The target is a plasmid stabilization protein from Planctomycetia: MNGRISKRRAAERDLVDVFHYYLSKKTLKTARGFLTQAEATFERLAKMPSLGTRYHLPGRDDVEVRYMPISRFRMYIVFYRPATDGVEILRVIHGARDIESLAGLHPG

The starting nanobody, numbered sequentially along its chain: QVQLVESGGGLVQAGGSLRLSCAASGSLFNVISMGWYRQAPGKQRELVAAINVGDYIYYADSVKGRFTLSRDNAKNTVYLQMNSLKPEDTAVYYCNVGIGGSYWGQGTQVTVSS

The predicted pose of the binder on its target:
Amino acid sequence: MNGRISKRRAAERDLVDVFHYYLSKKTLKTARGFLTQAEATFERLAKMPSLGTRYHLPGRDDVEVRYMPISRFRMYIVFYRPATDGVEILRVIHGARDIESLAGLHPG
Amino acid sequence: QVQLVESGGGLVQAGGSLRLSCAASGSLFNVISMGWYRQAPGKQRELVAAINVGDYIYYADSVKGRFTLSRDNAKNTVYLQMNSLKPEDTAVYYCNVGIGGSYWGQGTQVTVSS
Repeated sequence: MNGRISKRRAAERDLVDVFHYYLSKKTLKTARGFLTQAEATFERLAKMPSLGTRYHLPGRDDVEVRYMPISRFRMYIVFYRPATDGVEILRVIHGARDIESLAGLHPG
Repeated sequence: QVQLVESGGGLVQAGGSLRLSCAASGSLFNVISMGWYRQAPGKQRELVAAINVGDYIYYADSVKGRFTLSRDNAKNTVYLQMNSLKPEDTAVYYCNVGIGGSYWGQGTQVTVSS
């Protein structure tokens, strides 16, 4: 049974931004490859939402956020929430270059 | 809740080598990235090298082939081996750890004389 994948608007913008980055710096083939691998990773997470590593939000033990590198594009990290019938994709962030973006995952 | 101890900077002749260390301690769960930035006088701070949880290592173009980043997970320490140093590498080097936010060391001066 395939789980549902929903994406927050920020995650969709992240995917578009990475696509354009690869299009400008590499090739259309690489840019398409990124989207293919991102979607494949999301599908794995939807089938097994506990697969990623728990991301601990201080003061919010009631909120489960997890992360996993994107297959073949491991510099990019998917942040997601398990949902009843799948996953909600929160962000797709370059795990070395864009780490300041993680501040948006924390309430407050 | 995170302390960063940087070491290894100093004065070196062009062509020489230095090895920077950054040891992290404290509440270290959620470490997504560890690495180094640098800032020369009058310039913006730039990312030099970083390693993420996917074991991907990023290098700035200006240092590729000369600098090598490595990590000792048992010691929670990241190292930057800097070879073939140039005067342009002169800067304060800051350790950076991405843990639910961003933590910075105090910086260590690297000076490369011609």

All structures here are computed models, and all binding outcomes are predictions drawn from them, not measurements.

## Mutant 1

Together, Y56L, N96M, G100W and S102F are predicted to weaken binding, so the starting design remains the template, the best design so far. In it, Y56 in CDR2 lies against target M75 and H94, while in CDR3 the G100 backbone hydrogen-bonds to target Y55 and H106, and S102 to target E100. N96 only grazes target I99. Bulkier CDR3 residues may disrupt those bonds, but the mutant cannot be placed reliably enough to tell.

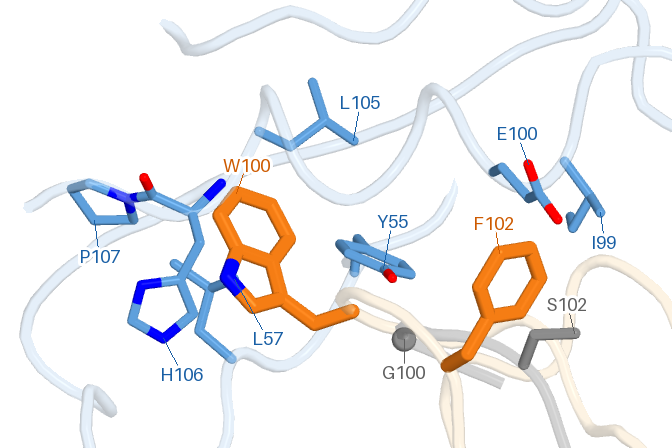
G100W and S102F near target Y55, E100 and H106, with old side chains gray, new ones orange and target residues blue. Each close-up shows one of several predicted models, with close polar atoms joined by dashes; the description keeps to bonds found in a majority of the models.

## Mutant 2

F29E with Y56V is predicted to improve binding, and both edits enter the template. In CDR1, E29 keeps little of the phenylalanine's contact with target H56. V56 rests on target R74 and M75 instead of M75 and H94. Neither shift clearly explains the gain.

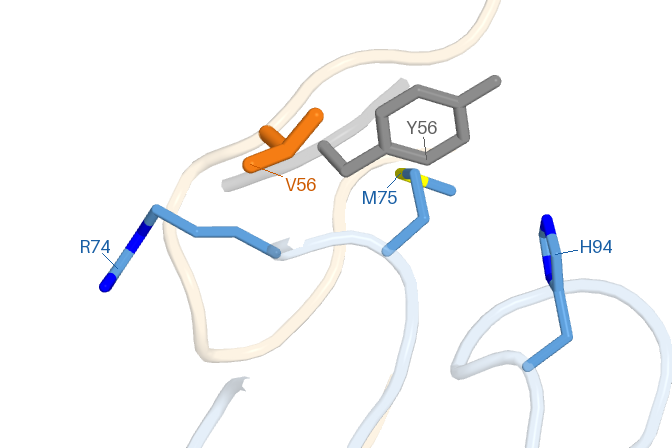
Y56V beside target R74, M75 and H94.

## Mutant 3

I32F is predicted to be harmful and is dropped. This CDR1 isoleucine nestles among target Y55, Y67, F79 and L102. Phenylalanine is also hydrophobic, so its size or shape is the likely problem, though the mutant has no dependable pose to show this.

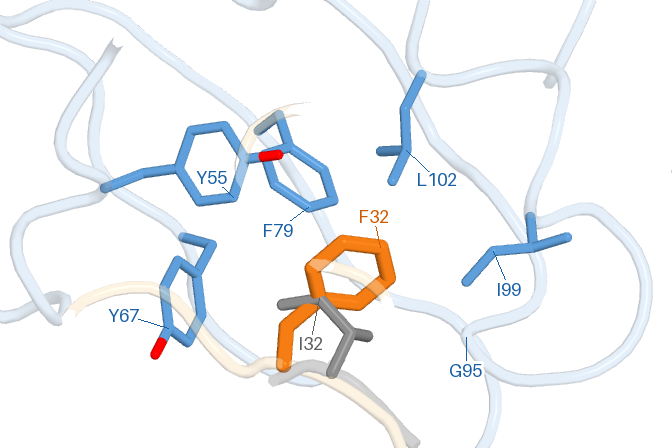
I32F among target Y55, Y67, F79 and L102.

## Mutant 4

Y58F with G101A is predicted to be harmless but no real help, and the template stays. Without its hydroxyl, the CDR2 ring moves from target M75 to R97. A101, like the glycine, only brushes target I99, while binder S102 gains contact with target E100.

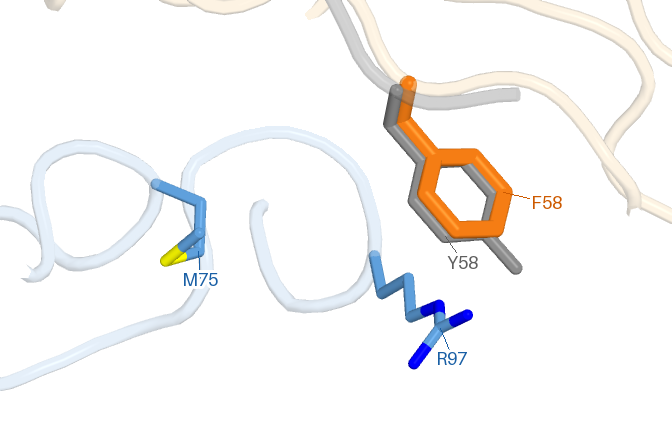
Y58F with target M75 and R97.

## Mutant 5

With I99R and G100E in CDR3, predicted binding is stronger, and both are kept. Binder E100 retains the backbone hydrogen bond to target Y55 and also packs against and hydrogen-bonds to target H106, a reasonable partner for a carboxylate. R99 skims target Y55, I99 and L102, where the isoleucine had no lasting contact, and binder N52 gains packing with target M75. Either edit could be responsible.

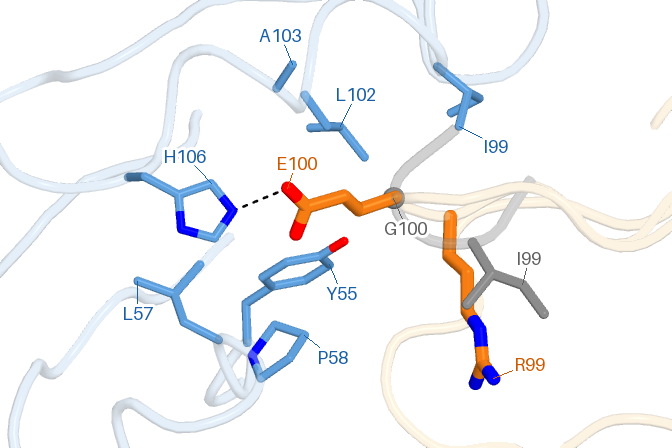
G100E and I99R near target Y55, I99, L102 and H106.

## Mutant 6

M34R is predicted to be helpful and joins the template. Neither side chain at this CDR1 position stays in touch with the target, so the contacts leave the gain unexplained.

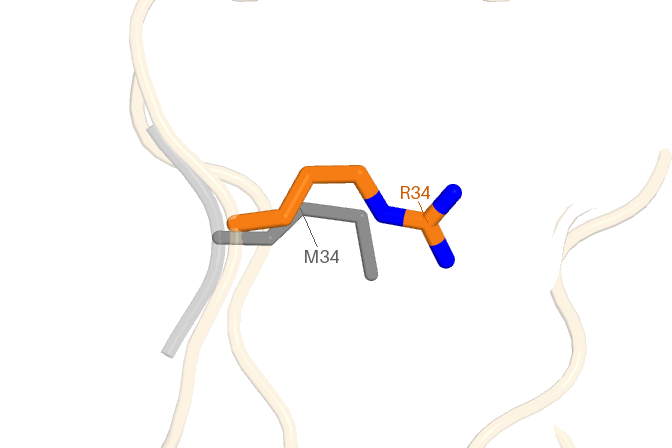
M34R, with no target residue near enough to draw.

## Mutant 7

The CDR2 edits N52W, V53F, G54S and V56Y are predicted to strengthen binding, and all carry forward. W52 keeps a hydrogen bond to the target M75 backbone and spreads across M75, I77, H94, G95 and A96. F53 adds target P69 to the valine's partners, Y67 and I77, and the restored Y56 lies on target R74 and M75. Positions 52 and 54 both give up hydrogen bonds to target R74.

Elsewhere, binder S33 and Y37 gain hydrogen bonds to the target backbone at G95 and A96, while binder I32 and Y58 lose some packing. Broader burial by the aromatic rings plausibly outweighs the losses, though no edit is tested alone.

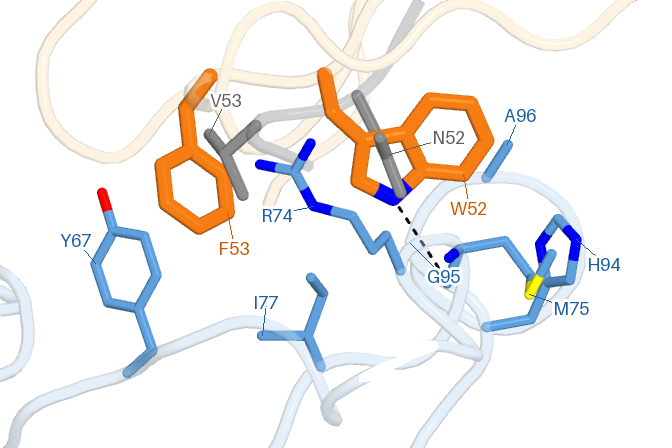
N52W and V53F against target Y67, M75, I77 and H94.

## Mutant 8

G101P is predicted to improve binding and is retained. The glycine grazes target I99 and E100, whereas the proline has no persistent contact. Binder E100 now reaches target A103 and F53 reaches target M68, while S102 slips off target E100. Proline may act indirectly, stiffening CDR3 in a useful shape.

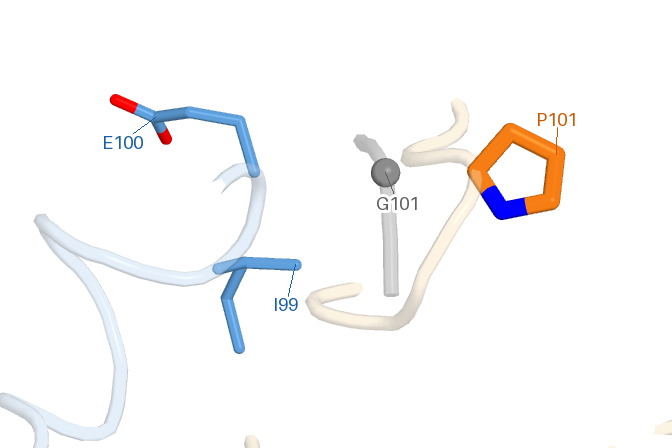
G101P near target I99 and E100.

## Mutant 9

Predicted binding is far weaker with I32N and F53M, and neither is kept. In the template, I32 meets target Y67, F79, G95 and I99, and F53 covers target Y67, M68, P69 and I77. The mutant has no trustworthy pose, but a polar amide in that hydrophobic patch and the loss of a ring could both be costly.

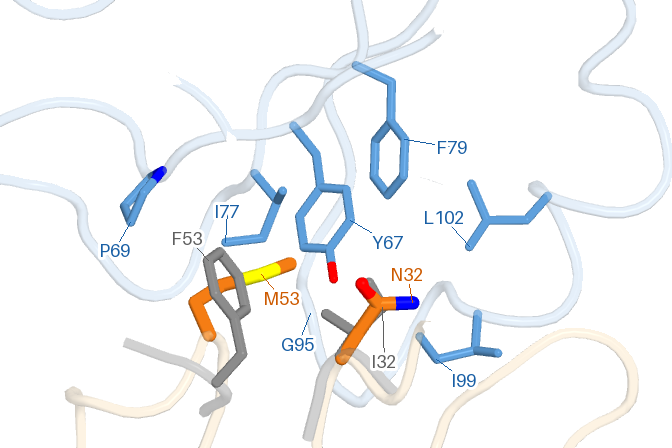
I32N and F53M overlaid on the template's pose, near target Y67, P69, I77 and F79.

## Mutant 10

N30F, S54G, Y56I and S102V are predicted to impair binding severely and are discarded. The nanobody sits differently: F30 skims target R91 and I93, I56 moves to target L57, R60 and V63, and G54 and V102 find no steady partner. Losing N30's packing against target Y55 and H56, and its hydrogen bond to the H56 backbone, may contribute to the shift.

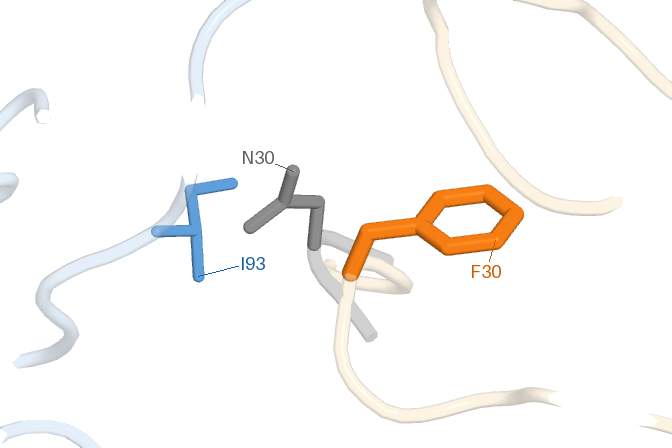
N30F near target I93, with the old binder laid onto the new pose.

## Mutant 11

Combining V31I, R99S, E100Q and S102I is predicted to be harmful, so the template stands. Positions 31 and 99 remain marginal contacts. Q100 trades target A103 for Y55 and hydrogen-bonds to the target I99 backbone, and I102 settles against target I99 and E100. These contacts offer no obvious reason for the decline.

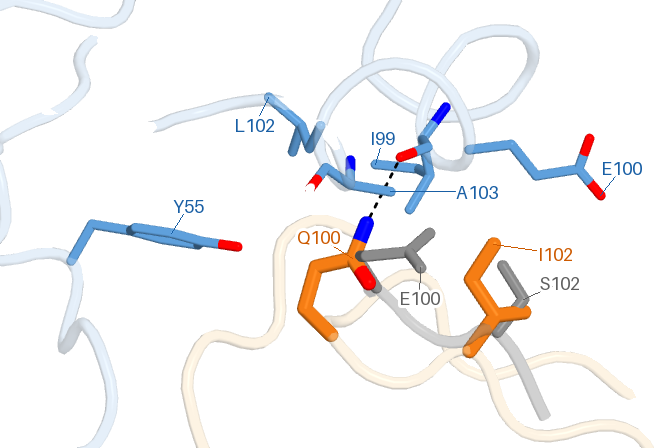
E100Q and S102I with target Y55, I99, E100 and L102.

## Mutant 12

S54Y with S102Y is predicted to weaken binding greatly and is set aside. Both serines lie at the fringe, S54 by target P69 and R74, and S102 by target I99. A tyrosine may crowd either spot, but the modelled complex is too uncertain to say.

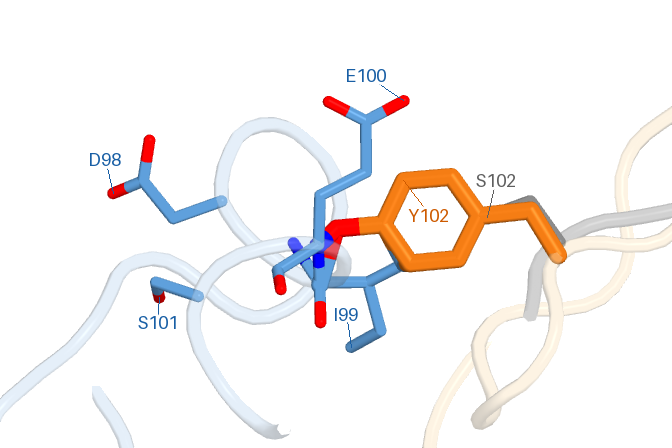
S102Y beside target D98, I99, E100 and S101.

## Mutant 13

N30V and Y58D are predicted to be very harmful together, and both are dropped. Valine's side chain cannot hydrogen-bond to the target H56 backbone, N30's partner. Y58 only brushes target R97, and with no reliable pose there is no evidence that aspartate pairs with that arginine.

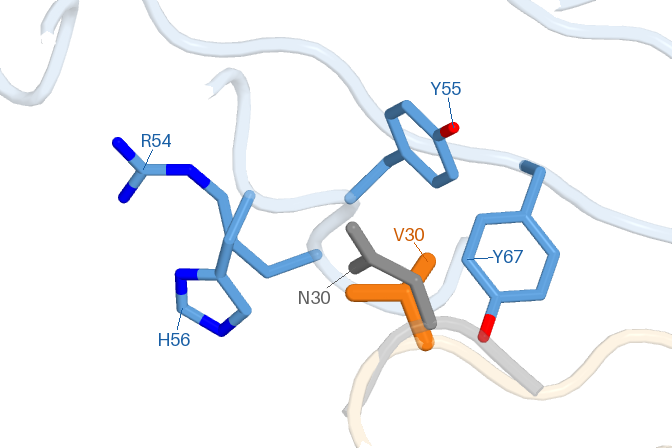
N30V overlaid on the template's pose, near target Y55 and H56.

## Mutant 14

F53D, S54H, G98A and S102T are predicted to impair binding and are not adopted. D53 hydrogen-bonds to target Y67 but abandons M68, P69 and I77. H54 gains packing with target P69 and R74 and a bond to the R74 backbone, A98 leans on target I99, and T102 stays peripheral. The lost aromatic packing may be worth more than these additions.

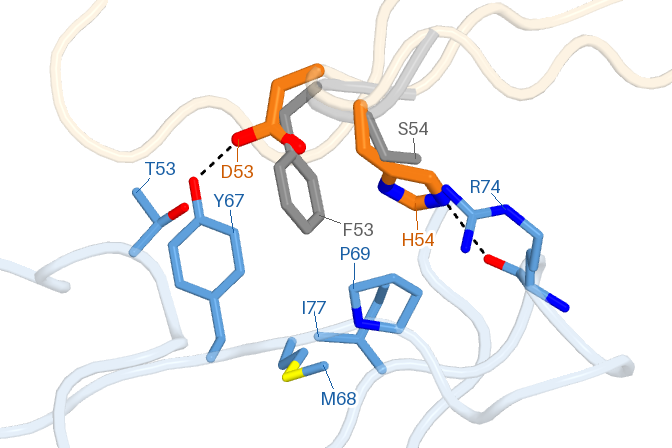
F53D and S54H among target Y67, P69, R74 and I77.

## Mutant 15

With Y58K and G98D, predicted binding is much weaker, leaving the template unchanged. The original residues lightly touch target R97 and I99, respectively. Lysine would bring like charge toward the arginine, and aspartate a charge toward a hydrophobic side chain, but without a credible pose both explanations are conjecture.

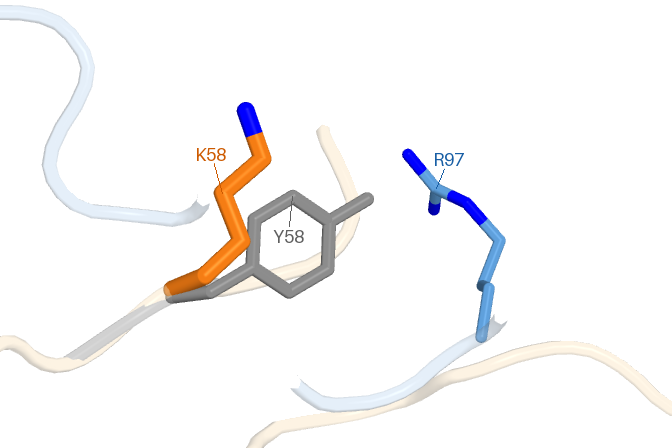
Y58K overlaid on the template's pose, beside target R97.

## Mutant 16

R99L alone is predicted to impair binding sharply and is rejected. The arginine merely grazes target I99, yet the leucine mutant cannot be placed with confidence. Direct contacts do not explain so large an effect, which may involve charge or CDR3 conformation.

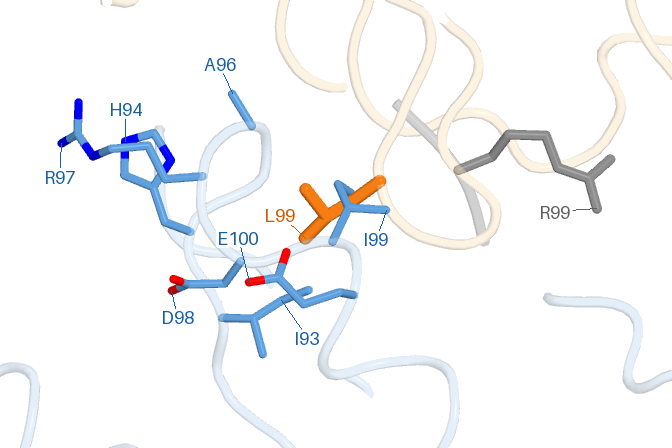
R99L near target R97, D98, I99 and E100.

## Mutant 17

W52I with S54G is predicted to weaken binding, so neither carries forward. I52 still touches target M75, I77 and G95 but loses H94, A96 and the hydrogen bond to the M75 backbone, while G54 falls out of contact. Binder I32, S33 and F53 pick up packing, apparently too little to compensate.

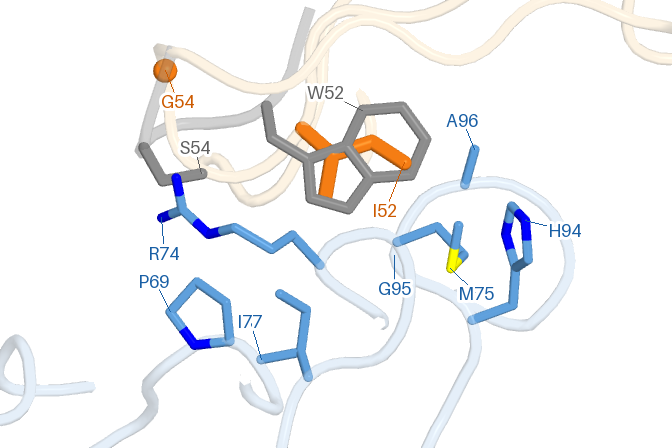
W52I and S54G with target R74, M75, I77, H94 and A96.

## Mutant 18

S54Y, Y56S, G98N and R99K are predicted to be strongly harmful and are left out. Y54 engages target P69 and R74, N98 hydrogen-bonds to the target G95 backbone, and K99 remains marginal. However, S56 lets go of target M75, I32 leaves target F79, and S33 and Y37 lose their bonds to the target backbone. The new contacts seem to come at the expense of established ones.

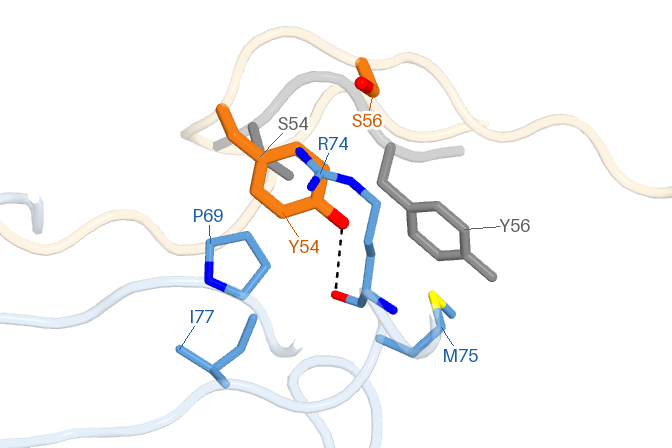
S54Y and Y56S near target P69, R74 and M75.

## What this target wants

The best design is mutant 8, predicted to bind far more strongly than the start, with a confidently modelled interface. It carries F29E, M34R, N52W, V53F, G54S, I99R, G100E and G101P: QVQLVESGGGLVQAGGSLRLSCAASGSLENVISRGWYRQAPGKQRELVAAIWFSDYIYYADSVKGRFTLSRDNAKNTVYLQMNSLKPEDTAVYYCNVGREPSYWGQGTQVTVSS

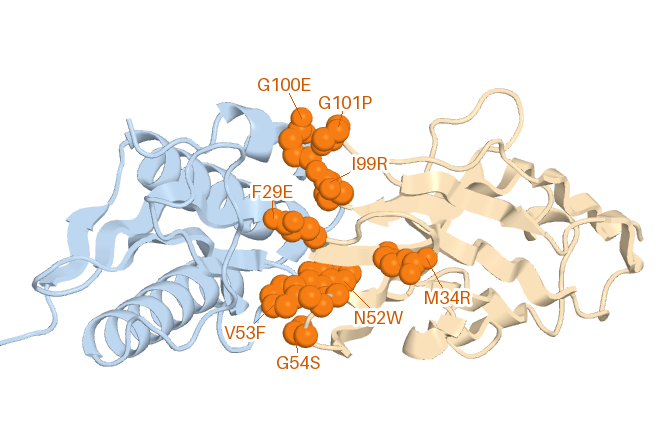
The final complex, with the target pale blue, the binder pale orange and side chains that differ from the start as orange spheres.

The predictions favor a hydrophobic core built from CDR1 and CDR2: isoleucine at 32 against target Y67, F79 and I99, tryptophan at 52 across target M75, I77 and H94 to A96, and phenylalanine at 53 over target Y67 to P69. Y56 flanks these on target R74 and M75, though valine also makes those contacts. Around the core, polar N30, S33 and framework Y37 hydrogen-bond to the target backbone, and binder E100 rests on target L102 and A103.

They also favor R34, R99 and P101, each supported by a single-edit mutant despite little direct contact. They disfavor phenylalanine at 32 and leucine at 99. Less certainly, because the edits come in groups, they argue against polar residues at 32 or 53, a smaller residue at 52, hydrophobic replacements for N30, charge at 58, and bulk at 54, 98 or 102.